Designing a nanobody against a fungal DRBM domain

The target is a protein containing a double-stranded RNA-binding motif (DRBM) from the fungus Gymnopus androsaceus JB14, and the sequence used may be just one domain of it.

Target: MAEHPRTALNNWSARTGKNIFYQEQRFGPQHAEVWIVKVYVDGEQYGAGQATRKETAKEAAAIQAVNVLRNYGHQV

The binding site lies mainly on its beta strands, with a short stretch of loop. The binder is a nanobody, a single antibody domain with three binding loops, CDR1 to CDR3.

Starting design: QVQLVESGGGLVQAGGSLRLSCAASGFTSGMKVDYWYRQAPGKEREWVAAINDEFGLIRYADSVKGRFTISRDNAKNTVYLQMNSLKPEDTAVYYCNVHYVDLSGSEYDYWGQGTQVTVSA

Folding the sequences together gives this model.
């Protein structure tokens, strides 16, 4: 699978009509913040990630969401 | 309605200990008390500690590292700050805080009324 998980979620969302929402939240002090990102599918959490860079946290959350959706049998 | 109530403050001699509590009620799904701040007289409010138990993240300001411990009891919706080896410079009103981002991306901050900690020399 030559895969970008955020692209996979976006394509799946377009095919299925399911809503994908990324909740992005900073954690810790401004000068040493960590990003926590959660992926919601129609309001239910499917993935979460944390990292010092927002895009890295978002990627980690997306990977988890793809794995959960595939475990449920979805063609993500 | 969201409510945060701090307790456990008081007057203590330098070197002493206090345990602060922050009881939370009226939260919606996904809200958690994650932070302690303090504000000393004539100073700006400063961050003290943060906890996120989903990822096992705990952070402290350098001025309290090794002396203060943040913890959470999720069954009681309560966050604690154990303060040991207290110093006069720890004198402040202590506040707990929720910073919440909802599923539309809107951000909310909730604060308690604060609890006074006074450390005498």

Numbering runs sequentially along each chain and follows no antibody scheme. No experiments were used, so all structures and outcomes are computational predictions.

Initially, the binder's CDR1 hydrogen-bonds to the backbone of target Arg26 and Gly28, CDR2 covers target Phe27 and Ile36, and CDR3 lies along target Gln23 and Gln25. Each trial edits the best design so far, called the parent sequence.

The first trial makes the edit Glu54Tyr in CDR2. The parent sequence is predicted to be by far the better binder. Glu54 forms a salt bridge with target Lys38, whereas the tyrosine variant finds no reliable binding position. A neutral ring cannot pair charges with lysine, which probably contributes to the loss.

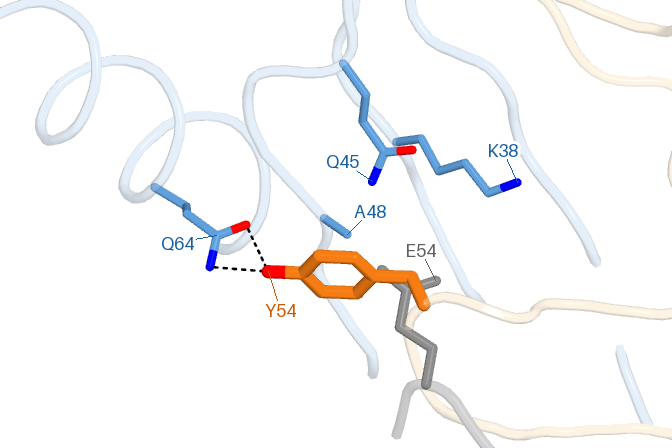
Glu54Tyr with target Lys38, Gln45, Ala48 and Gln64; close-ups show the old side chain in gray, the new in orange and target residues in blue. In every panel, a dashed line is a polar contact in that particular model; the description keeps to bonds found in a majority of the models.

Next comes Ala50Leu, also in CDR2. This variant is expected to associate much less readily than the parent sequence. The alanine's methyl group rests against target Phe27, and with leucine the complex cannot be modeled convincingly. There may be no room for a larger group beside the ring.

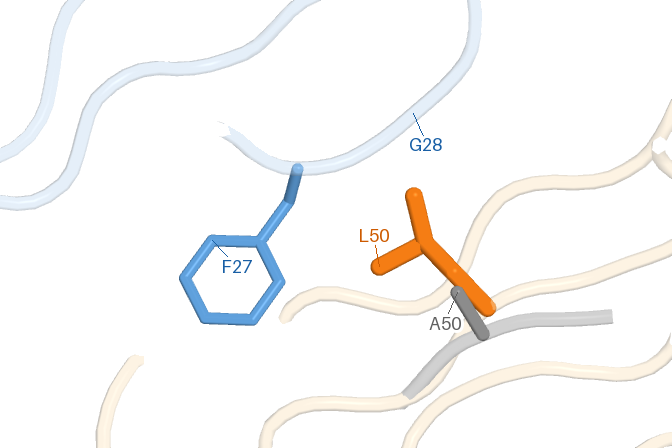
Ala50Leu with target Phe27 and Gly28.

With Asp53Glu in CDR2, predicted binding is better, and the variant becomes the parent sequence. Neither acid makes lasting contact with the target, but binder Leu57 now reaches target Val34. The longer side chain may act indirectly, by adjusting the loop.

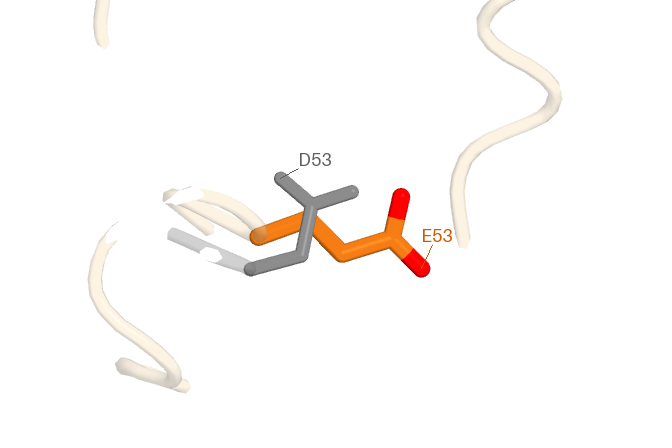
Asp53Glu, with no target residue near enough to draw.

When Ile58Phe is modeled in CDR2, the complex is destabilized. Isoleucine grazes target Phe27, while phenylalanine has no persistent contact. Binder Leu103 gains contact with target Phe21, but binder Met31 loses its packing against target Gln23, Gln25 and Ile36. The bulky ring seems to disturb the fit some distance away.

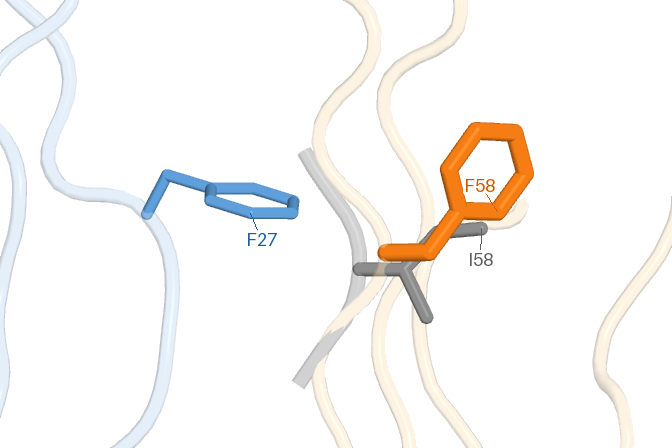
Ile58Phe with target Phe27.

The edit Lys32Ile, in CDR1, is predicted to outperform the parent sequence and is carried forward. Both side chains only brush target Gln25, so direct contact does not explain the gain. A backbone hydrogen bond appears between binder Phe55 and target Gln50, suggesting a small change in how the nanobody sits.

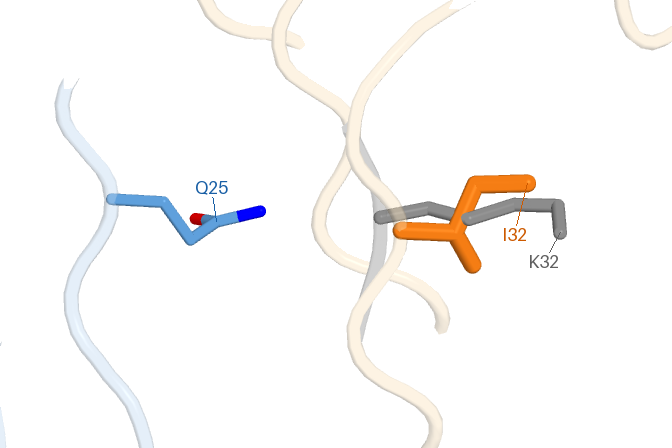
Lys32Ile with target Gln25.

The Tyr35Asn variant, altered in CDR1, is expected to associate far less readily. Tyrosine lies against target Gly28 and hydrogen-bonds to its backbone. Asparagine keeps neither contact, and binder Val101 also loses its packing against target Gln23. Although asparagine can form hydrogen bonds, it is probably too short to reach this one.

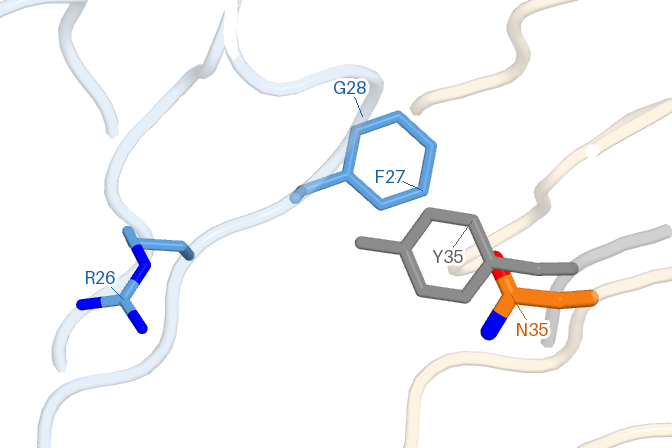
Tyr35Asn with target Arg26, Phe27 and Gly28.

If Arg59Ile is made in CDR2, predicted binding is comparable, and the parent sequence stays. Arginine lies against target Phe27. Isoleucine keeps that contact and adds target Pro29, while the bond from binder Phe55 to target Gln50 disappears. A positive charge appears unnecessary here.

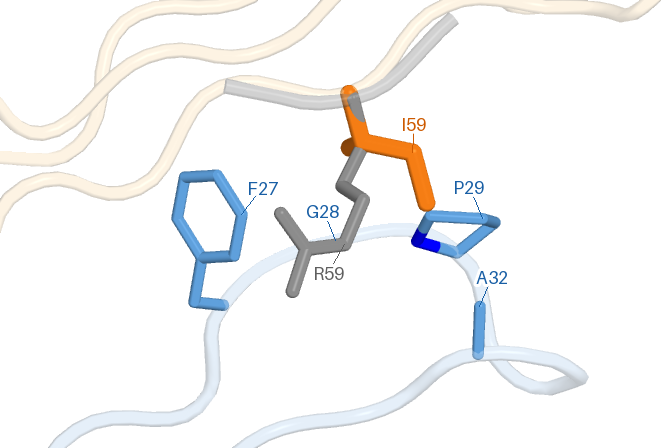
Arg59Ile with target Phe27, Gly28, Pro29 and Ala32.

Modeling Val33Phe in CDR1 strongly destabilizes the complex. Valine fits against target Gln25 and Phe27, but the phenylalanine variant has no dependable binding orientation. The likely cause is crowding in a space that a compact side chain already fills.

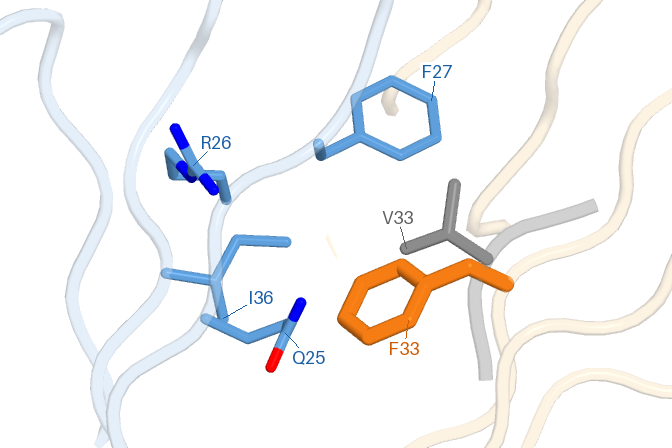
Val33Phe with target Gln25, Arg26, Phe27 and Ile36.

Against Leu57Phe, in CDR2, the parent sequence is predicted to remain much the better binder. Leucine contacts target Phe27 and Gln50, and the variant cannot be placed with confidence. Both side chains are hydrophobic, so the rigid ring's size or shape is the probable difficulty.

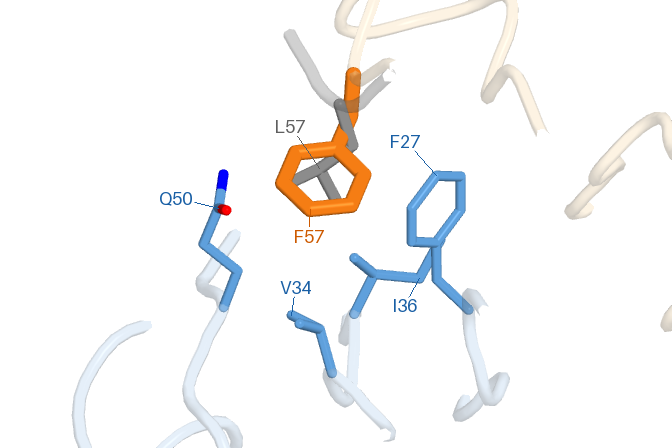
Leu57Phe, laid onto the earlier design's pose, with target Phe27, Val34, Ile36 and Gln50.

The next trial combines Met31Tyr in CDR1 with Ile51Trp in CDR2. The variant is expected to associate much less readily. Met31 spreads across target Gln23, Gln25, Ile36 and Lys38 and makes a backbone hydrogen bond to Gln25, while Ile51 only skims target Phe27. With both replaced, no credible complex emerges. Either aromatic ring could cause crowding, and their effects cannot be separated.

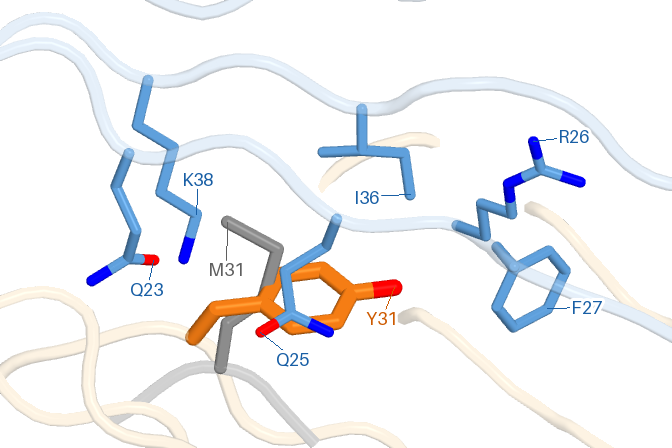
Met31Tyr with target Gln23, Gln25, Arg26, Phe27, Ile36 and Lys38.

With Arg59Lys, predicted binding is again comparable, and the parent sequence is retained. Lysine keeps the contact with target Phe27 and hydrogen-bonds to the backbone of target Ala32, while the bond from binder Phe55 to target Gln50 is lost. Arginine, isoleucine and lysine all offer the ring a hydrocarbon surface, which may be all it needs.

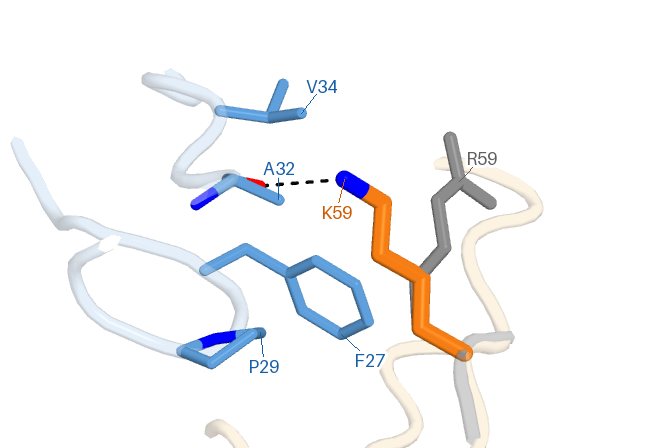
Arg59Lys with target Phe27, Pro29, Ala32 and Val34.

When Ala50Pro is modeled, the complex is greatly destabilized. Alanine's contact with target Phe27 gives way to an uncertain binding position, as it does with leucine. Both replacements are larger than alanine, consistent with a tight space, and proline may also distort the backbone.

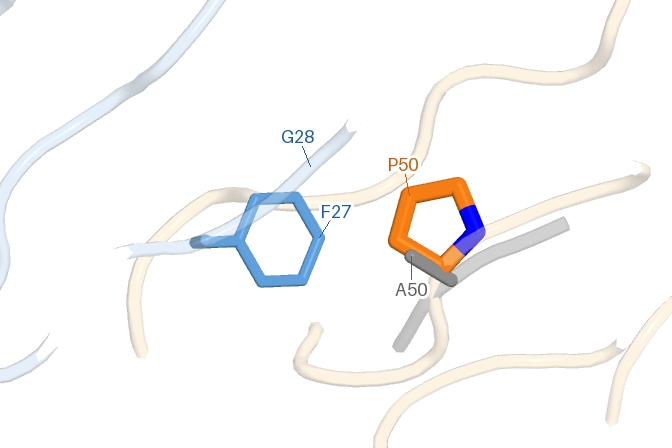
Ala50Pro, laid onto the earlier design's pose, with target Phe27 and Gly28.

The edit Ser104Gly, in CDR3, is predicted to match the parent sequence and is not adopted. Serine and glycine both have only marginal contact with target Phe21, so the hydroxyl seems dispensable. The backbone bond from binder Met31 to target Gln25 disappears without evident cost.

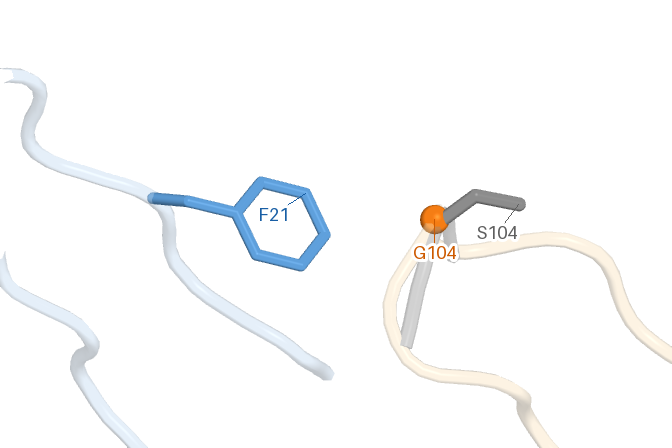
Ser104Gly with target Phe21.

The Asp102Tyr variant, changed in CDR3, is expected to associate less readily. Both residues hydrogen-bond through their backbone to target Gln23, and the ring adds no contact. Binder Met31 loses its bond to target Gln25, but that also happens harmlessly with Ser104Gly, so the contacts leave this decline unexplained.

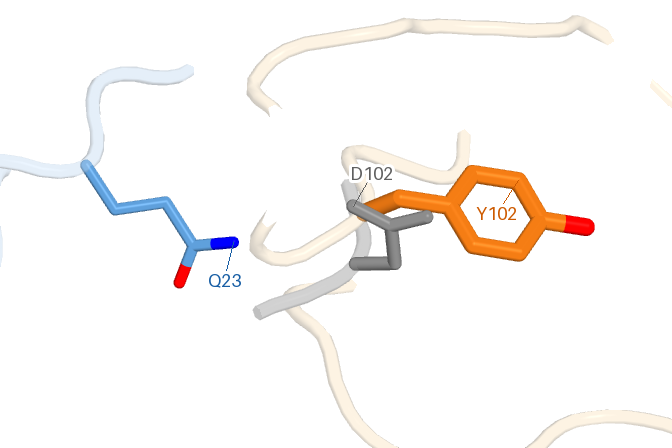
Asp102Tyr with target Gln23.

If Met31Leu in CDR1 and Tyr100Val in CDR3 are made together, predicted binding is better, and this variant becomes the parent sequence. Leucine gives up methionine's contact with target Lys38 but keeps Gln23, Gln25 and Ile36, along with the backbone bond to Gln25. Valine, like tyrosine, hardly meets target Gln25. No new contact accounts for the gain, and neither edit can be credited alone.

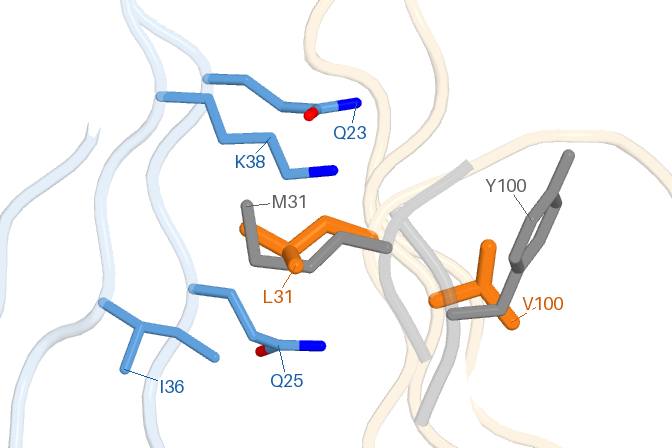
Met31Leu and Tyr100Val with target Gln23, Gln25, Ile36 and Lys38.

When Val101Leu and Leu103Arg are modeled together in CDR3, the complex is destabilized. Position 101 keeps its backbone bond and packing with target Gln23 but trades Gln25 for Glu24. Arginine preserves leucine's contact with target Tyr40 and adds a hydrogen bond to the backbone of target Gly43. Binder Phe55 meanwhile exchanges packing against target Gln50 for Val37. The longer side chains may shift the fit, although which edit is responsible is unknown.

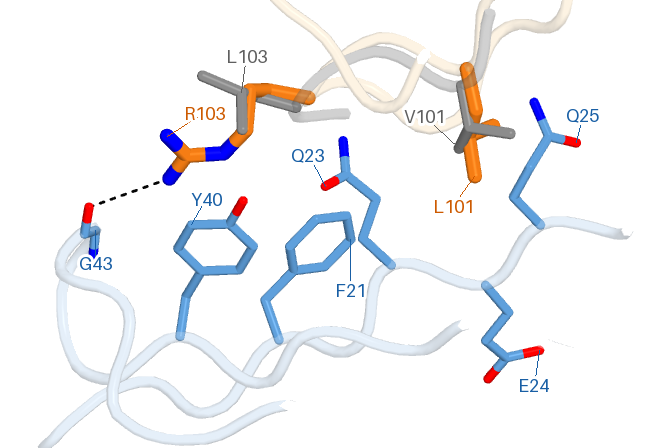
Val101Leu and Leu103Arg with target Phe21, Gln23, Glu24, Gln25, Tyr40 and Gly43.

The best design overall carries Met31Leu, Lys32Ile, Asp53Glu and Tyr100Val. It is predicted to bind far better than the starting design, with a confidently modeled interface.

Final design: QVQLVESGGGLVQAGGSLRLSCAASGFTSGLIVDYWYRQAPGKEREWVAAINEEFGLIRYADSVKGRFTISRDNAKNTVYLQMNSLKPEDTAVYYCNVHVVDLSGSEYDYWGQGTQVTVSA

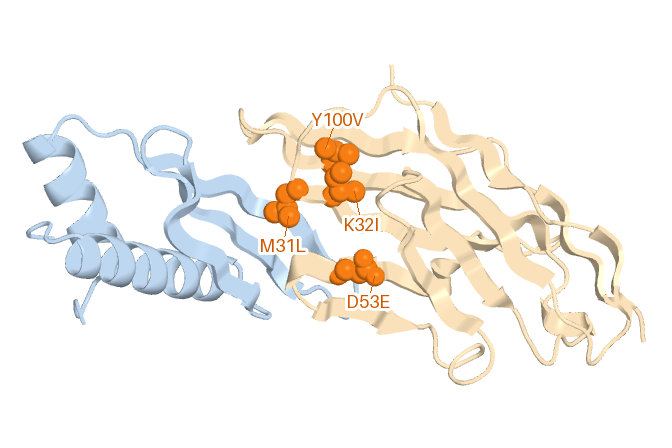
The final complex, with the target in pale blue, the binder in pale orange and side chains that differ from the start as orange spheres.

For this target, the predictions favor a close hydrophobic fit around its Phe27, supplied by the binder's small Ala50 and aliphatic Val33 and Leu57, with Asn52 and a tolerant position 59 alongside. They favor the long reach of binder Tyr35 to the backbone of target Gly28, and the negative charge of binder Glu54 opposite target Lys38. Binder Leu31 and Phe55 cover target Ile36, while framework Trp47 meets target Pro29. In CDR3, His99, Val101 and Asp102 make backbone hydrogen bonds with target Gln25 or Gln23, and Leu103 lies against target Tyr40.

The predictions argue against enlarging binder position 50, shortening position 35, lengthening 101 and 103 together, or placing aromatic rings at 33, 54, 57, 58 or 102, or at 31 and 51 together. They favor preserving the central contacts and refining around them, with glutamate at 53, isoleucine at 32, and leucine at 31 paired with valine at 100.